The target is a DUF4279 domain-containing protein from Paenibacillaceae: MIIEEIRRAVLDEIAVPRFELTKQYLSVNTLVVKEGLPQIEQIDICEREQTAEVYFPIVGEDYYFVIYLDLAPKVSVRFMGMEAGSRVYFSASSSVIDLEELIQDLDRQPTETWQKGTRIPNRRAERFYEDSGFTYEINGSNSGTADQKIAQLIDMLDGLSLDRVLNSQDIHREIQVVYYGYKDQMWGIHLEPDTLMKLAKLNAHIDIDLYASGPDLPE

The starting design is a 92-residue minibinder: SRRSRRRLGSKRSIDLLVDNVPISITIGPPSKDGSPPVVVYNGENPPKDVAELETVDDDGTETYSLEVELKDPDGKTYKLTIRISVRVVDEE

Here is the predicted structure of the unmutated complex.
Amino acid sequence: MIIEEIRRAVLDEIAVPRFELTKQYLSVNTLVVKEGLPQIEQIDICEREQTAEVYFPIVGEDYYFVIYLDLAPKVSVRFMGMEAGSRVYFSASSSVIDLEELIQDLDRQPTETWQKGTRIPNRRAERFYEDSGFTYEINGSNSGTADQKIAQLIDMLDGLSLDRVLNSQDIHREIQVVYYGYKDQMWGIHLEPDTLMKLAKLNAHIDIDLYASGPDLPE
Amino acid sequence: SRRSRRRLGSKRSIDLLVDNVPISITIGPPSKDGSPPVVVYNGENPPKDVAELETVDDDGTETYSLEVELKDPDGKTYKLTIRISVRVVDEE
């Protein structure tokens, strides 16, 4: 089974590194352990390219140690690095349109909603929403690339009837990207030309909230 | 693919194009001193658009913004606003 071969290959590299880079990363990062082994949070397989990426959470960090594999002609470790944690969602909000009107003709149930004047949950101080709004978030995992999450979100939104929301001057529209990166290796966010045009046609702002953290890599 | 890129040593930036050429956005790598990444235009038709420092919050968070105009094949113009808020967090 390909998943078992992938697991074997990455755990073998961690246990007995063949790559100096693995040693360097693990010298300053402690991987989260589950049941006596480095925890694998996510395995991404690209069938078209015959590649895989395996995400290992790091104690105390919001970014990941990642091992990249080739799957053909056989499973082998190709490279390793750090990948950002991320969160990506679409939001639409209004200070003048109430929630019921905002969501009345949506053909997909929003991920979250809030109503102007209601209390914001889980805050130290009592705070109240100054607008009403909703979000769509297709991938709520912290692992996985922002690029892929943006593309997935855009594809989902393209299939929805959002014309009223997208064309209203009273509705603020935003694609929010939160990016938790390792300061010494951030791959960034690369938006393909087709994705950029789709983003522009949403008539929405793109807000990227980027955090750069982590220890210096030796050498 | 992006996942096959070599270890950090090349600058990444948000690349912006005009004149109906598709663009890409790449956030540049942080400097060795932890300074925020620089937005660099990398496209078929320079000139470079560089995100401008818009604000610095009380906690040192720097916000950059950039607006870009895009054209579809029919010549219709769209605006894309990109804001990047950067915080460098020191670790012990």

The site comprises two target strands, G188–L191 and H205–S213, the helix between them, and a loop bearing W187. One binder strand runs alongside target I206–A212, joined by backbone hydrogen bonds. All structures and effects here come from a computed model and, though likely, are unverified.

Each variant alters binder residues in the incumbent, the best design so far. Its changes are kept only if it becomes the new incumbent.

Is predicted binding better after I27F/R87N, or not? Strand residue I27 rests against target L210, while R87, on the pairing strand, bonds to the target backbone at L210 and A212 and contacts Y211.

Result: Not better; about the same. F27 also reaches target G188 and I189, and N87 keeps the backbone bonds. The binder shifts and gains bonds to target I189 and L191, without evident benefit.

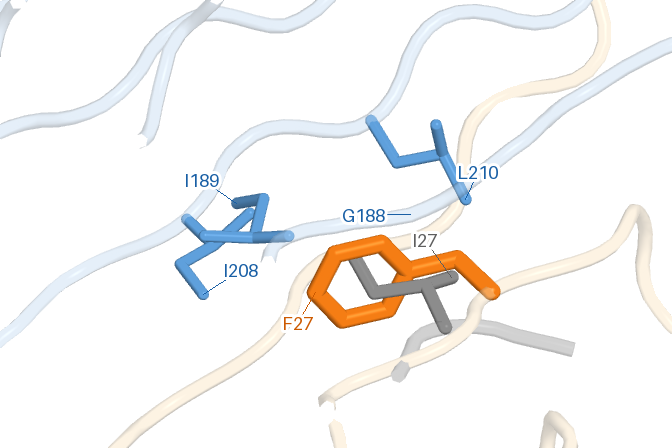
I27F beside target G188, I189, I208 and L210, with the old side chain gray, the new one orange and target residues blue. These views use one predicted model apiece and draw its polar contacts as dashes; the discussion ignores those that don't recur across predictions.

How does L8S/R12Y compare with the incumbent in predicted affinity? In a binder loop, L8 contacts target Q185, and R12 lies against target W187, hydrogen-bonding to the M186 and W187 backbone.

Result: It matches closely. S8 only grazes the target, and Y12 trades the hydrogen bonds for nonpolar contact with target M186 and L210. Losses and gains may cancel.

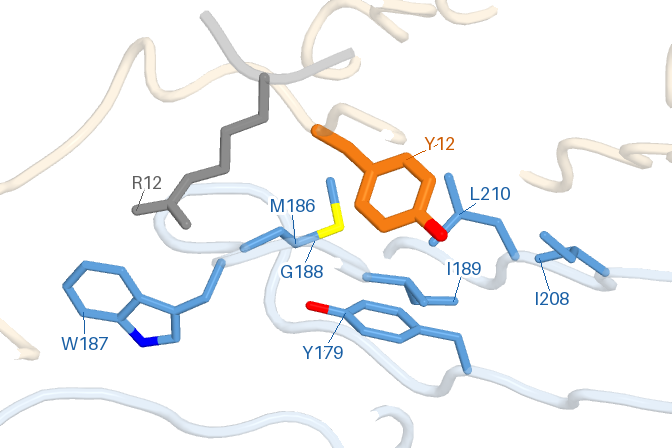
R12Y with target Y179, M186–I189, I208 and L210.

Does R3Y/L8N gain or lose predicted affinity? Loop residue R3 brushes target R78, and L8 meets target Q185.

Result: Neither. The pose moves and neither new residue holds a steady contact, suggesting that the old contacts contribute little.

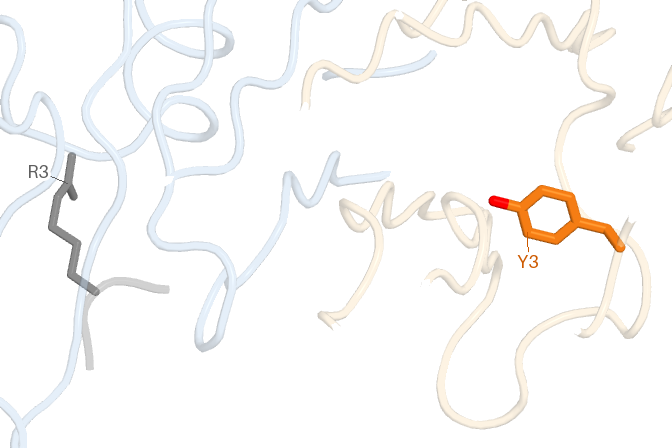
R3Y, with the old binder overlaid on the new pose and no target residue near enough to draw.

What does I23K/E91Q do to predicted affinity? Both are loop positions: I23 sits against target L196, and E91 touches target G214 near the like-charged E61.

Result: It stays about level. K23 only skims target P193 and L196, and Q91 loses contact as the binder shifts. Relief of repulsion might offset the lost hydrophobic contact.

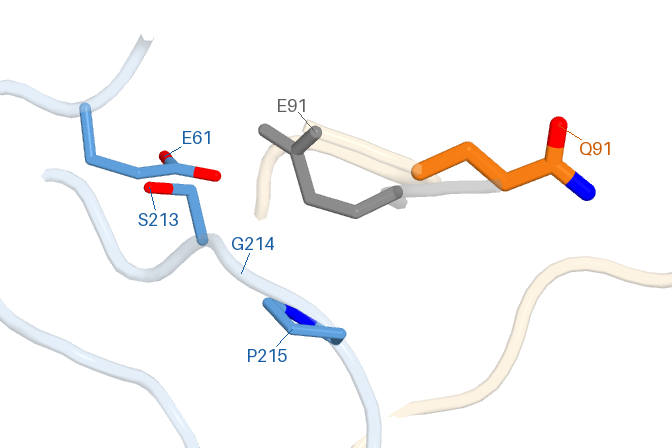
E91Q near target E61, S213, G214 and P215.

Is predicted binding better after R5I/V86L? Loop residue R5 leans on target W187, and strand residue V86 grazes target L210.

Result: No, essentially unchanged. In a shifted pose, I5 nestles among the target aromatics Y68, F79 and W187, while L86 remains marginal. The contacts do not explain why this hydrophobic match brings no gain.

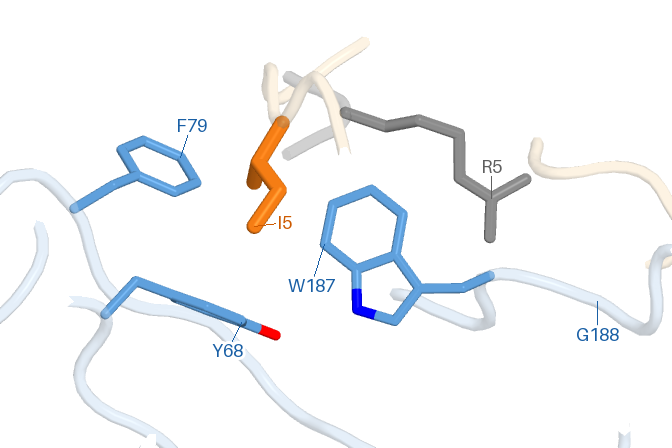
R5I with target Y68, F79, W187 and G188.

How does R3N/I27L compare in predicted affinity? R3 lightly touches target R78, and I27 contacts target L210.

Result: It roughly equals the incumbent. N3 has no steady partner and L27 hardly reaches target L210, so the exact shape at 27 seems unimportant in this design.

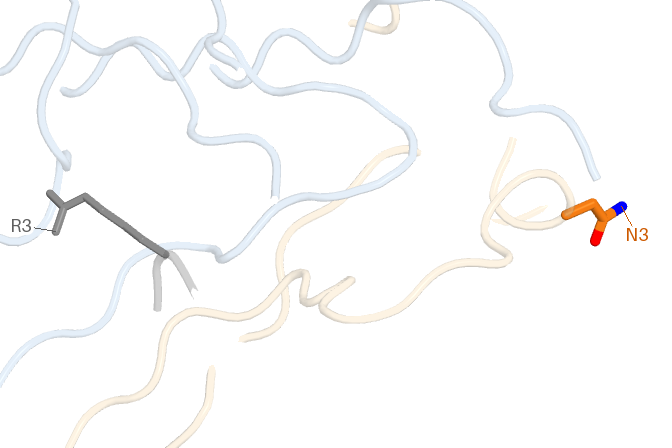
R3N, with the old binder overlaid on the new pose and no target residue within drawing range.

Does Y78K/L80F gain or lose predicted affinity? These strand residues face the target helix: Y78 covers M197, A200 and K201, and L80 fits against L199, A200 and neighboring I206.

Result: It loses heavily, and the model cannot place the binder reliably. Lysine may replace aromatic packing with repulsion from target K201, and phenylalanine may be too bulky. Either or both could be responsible.

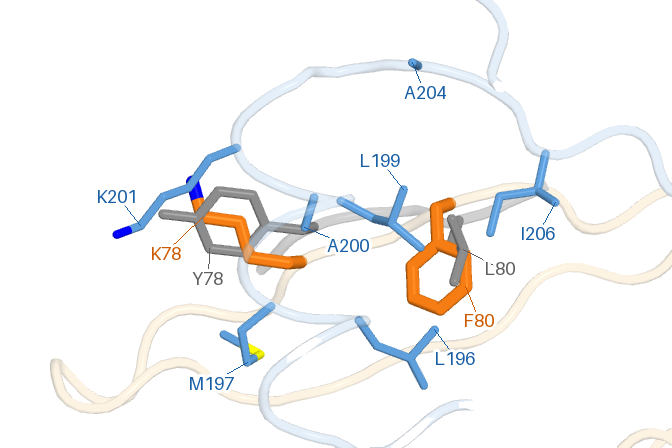
L80F and Y78K with target L196, M197, L199–K201, A204 and I206.

What does R3K/S85L do to predicted affinity? R3 skims target R78, and S85, midway along the pairing strand, makes backbone bonds with target I208 and L210.

Result: It lowers it. The pose shifts and K3 finds no steady contact, but L85 keeps both bonds, so the contacts leave the drop unexplained. Earlier tolerance at 3 casts suspicion on leucine, perhaps ill suited beside target D207 and D209.

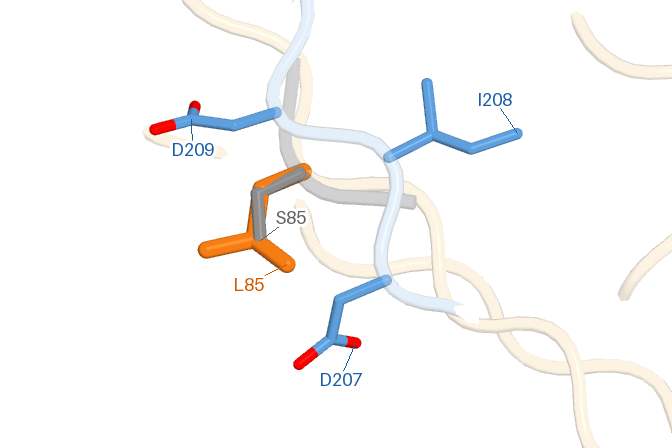
S85L beside target D207, I208 and D209.

Is predicted binding better after K71W/T81N, or not? On separate strands, K71 brushes target M197, while T81 contacts target H205 and bonds to the I206 backbone.

Result: Not better; much the same. The binder moves, with W71 still peripheral. N81 loses the histidine contact but retains the backbone bond, which may matter more.

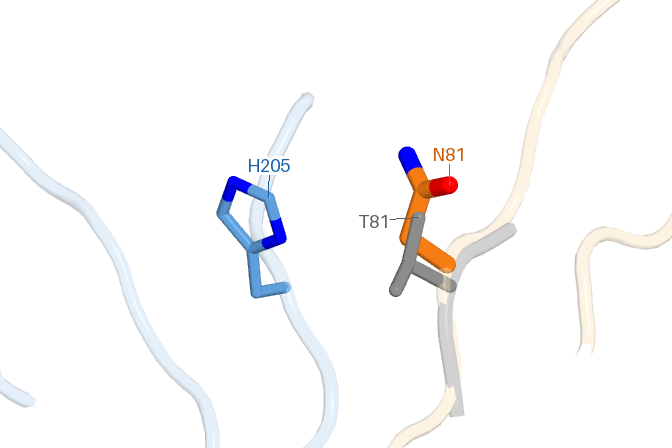
T81N next to target H205.

How does G28F/T81P compare in predicted affinity? Strand residue G28 has no steady target contact, and T81 meets target H205 and I206.

Result: It outperforms the incumbent and replaces it. F28 just reaches target G188, and P81 preserves both of threonine's interactions. In the shifted pose, binder S24 contacts target E192, T26 hydrogen-bonds to target H190, and I27 pairs with the target I189 backbone. This second strand pairing may help, although the first variant gained similar bonds without improving. Neither change can be credited alone.

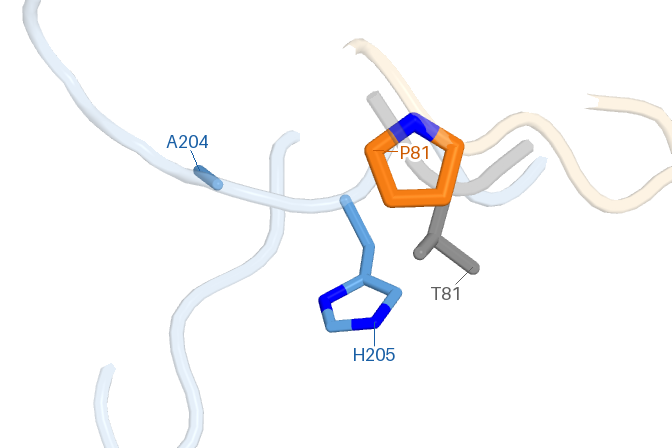
T81P beside target A204 and H205.

Does S1G/P29Q gain or lose predicted affinity? Terminal S1 has no steady partner, while loop residue P29 now lies against target M186, G188 and L210.

Result: It loses affinity. G1 remains free, and Q29 only grazes target K183 and M186. The pose moves, breaking the salt bridge from binder K32 to target D184. A polar amide probably suits this hydrophobic patch poorly.

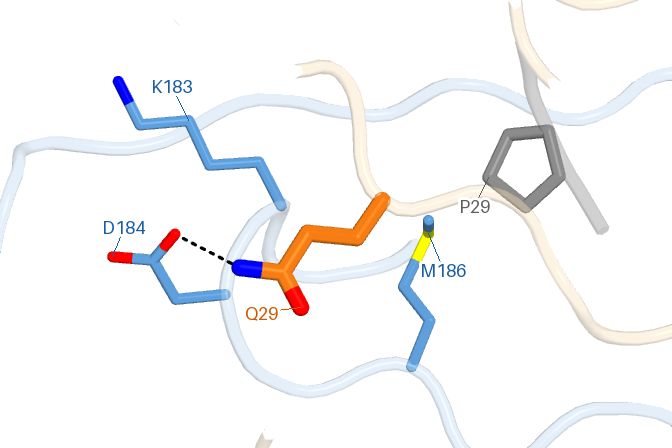
P29Q near target K183, D184 and M186, with the old binder overlaid on the new pose.

What does P29F/V89I do to predicted affinity? P29 touches target M186, G188 and L210, and strand residue V89 contacts target Y211 and S213 while bonding to the A212 backbone.

Result: It raises it, giving a new incumbent. F29 settles among target Y179, W187, G188, I189, I208 and L210. Unlike proline, it has a backbone NH, and it gains a backbone bond with target W187. I89 keeps only its backbone bond, so the ring filling this pocket is the likelier cause, though it is not tested alone.

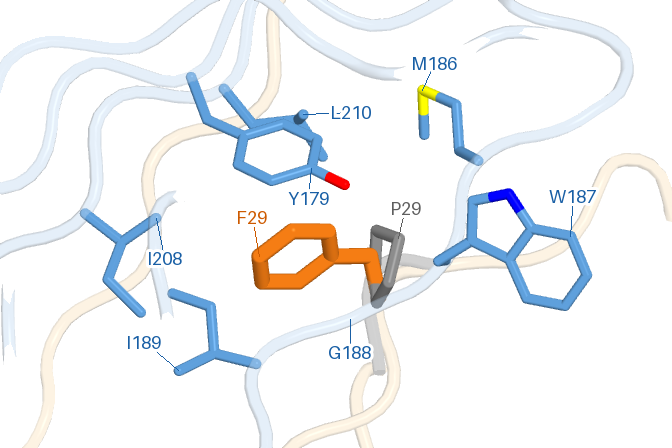
P29F with target Y179, M186–I189, I208 and L210.

Is predicted binding better after R87P/E91D? R87 pairs with target L210 and A212 and touches Y211, while E91 lies by target G214 and E61.

Result: No, about the same. P87 rests against target L210 and Y211, but its backbone bonds and that of binder I89 disappear. D91 only brushes target K183. New packing and reduced repulsion may compensate for the frayed strand end.

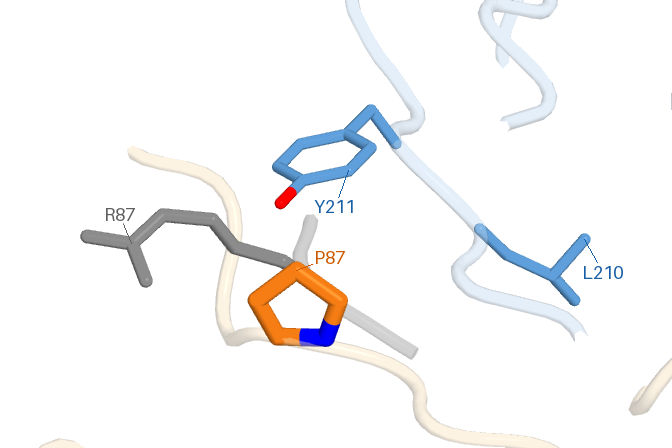
R87P beside target L210 and Y211.

How does K32L/I89L compare in predicted affinity? Loop residue K32 forms a salt bridge with target D184, and I89 bonds to the target A212 backbone.

Result: It closely matches the incumbent. L32 cannot form the bridge, while L89 keeps the bond and adds contact with target Y211 and S213. The bridge may be dispensable, or its loss offset.

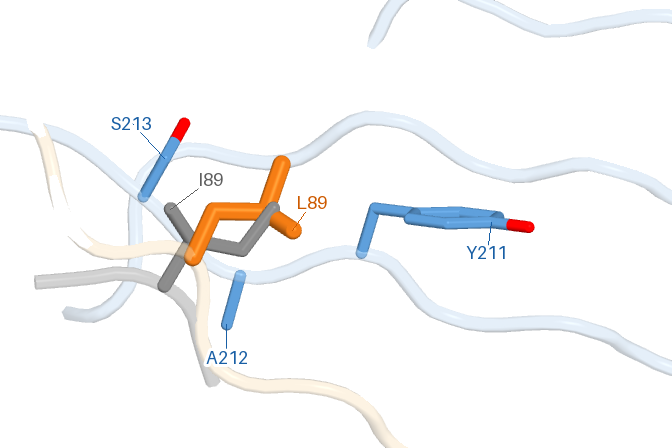
I89L with target Y211, A212 and S213.

Does G9R/I25L gain or lose predicted affinity? Loop residue G9 has no steady contact. Strand residue I25 hydrogen-bonds through its backbone to target H190 and L191 and contacts L191 and L196.

Result: It gains, and becomes the incumbent. R9 has no steady partner, and L25 retains just the target L191 bond and L196 contact. Elsewhere, binder R87 gains a salt bridge to target D209. That may help, but contacts at the changed positions do not explain the gain.

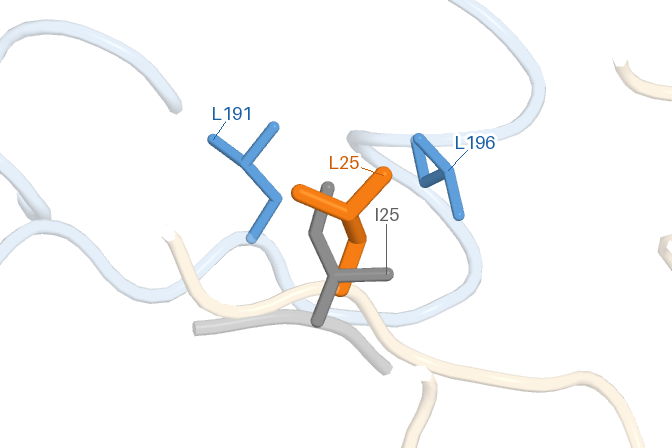
I25L beside target L191 and L196.

What does R6Y/N20D do to predicted affinity? Neither loop residue touches the target steadily.

Result: It lowers it. The replacements also stay clear, while binder I27 loses contact with target I208. The cause is unclear, though the more negative charge could disfavor approach to the site's acidic residues.

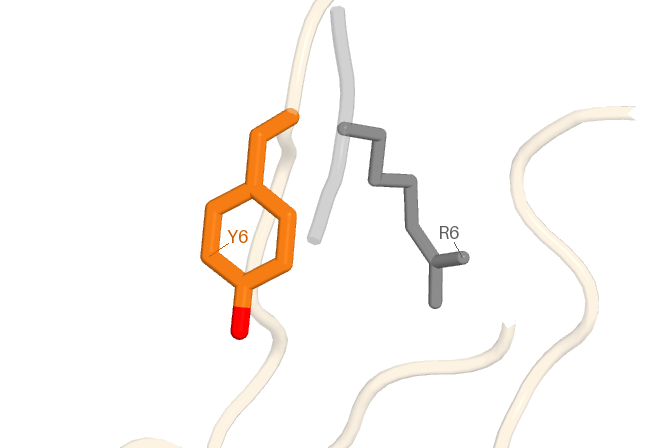
R6Y, with the old binder overlaid on the new pose and no target residue close enough to show.

The best design carries G9R/I25L/G28F/P29F/T81P/V89I. It has a confidently modelled interface and is predicted to bind far better than the start: SRRSRRRLRSKRSIDLLVDNVPISLTIFFPSKDGSPPVVVYNGENPPKDVAELETVDDDGTETYSLEVELKDPDGKTYKLPIRISVRVIDEE

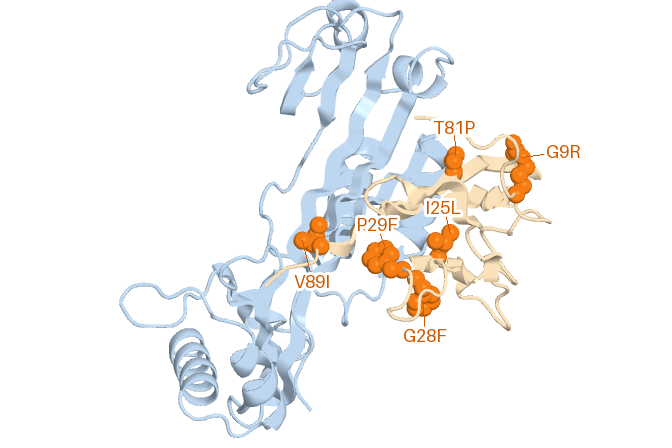
The final complex, with the target pale blue, the binder pale orange and side chains that differ from the start as orange spheres.

For this target, the predictions favor backbone pairing along two edges: binder 25, 27 and 29 with target L191, I189 and W187, and binder 81–89 with target I206–A212. They favor a large aromatic at binder 29, in the pocket by target Y179, I208 and L210, and nonpolar side chains at 25, 27, 82 and 84. Tyrosine at 78 and leucine at 80 suit the target helix, proline fits at 81, and arginine at 87 can pair with target D209.

Above all, the predictions argue against Y78K/L80F together. With less certainty, since each comes with a second change, they disfavor glutamine at 29 and leucine at 85. R6Y/N20D also fares poorly in the model, despite making no steady contact with the target.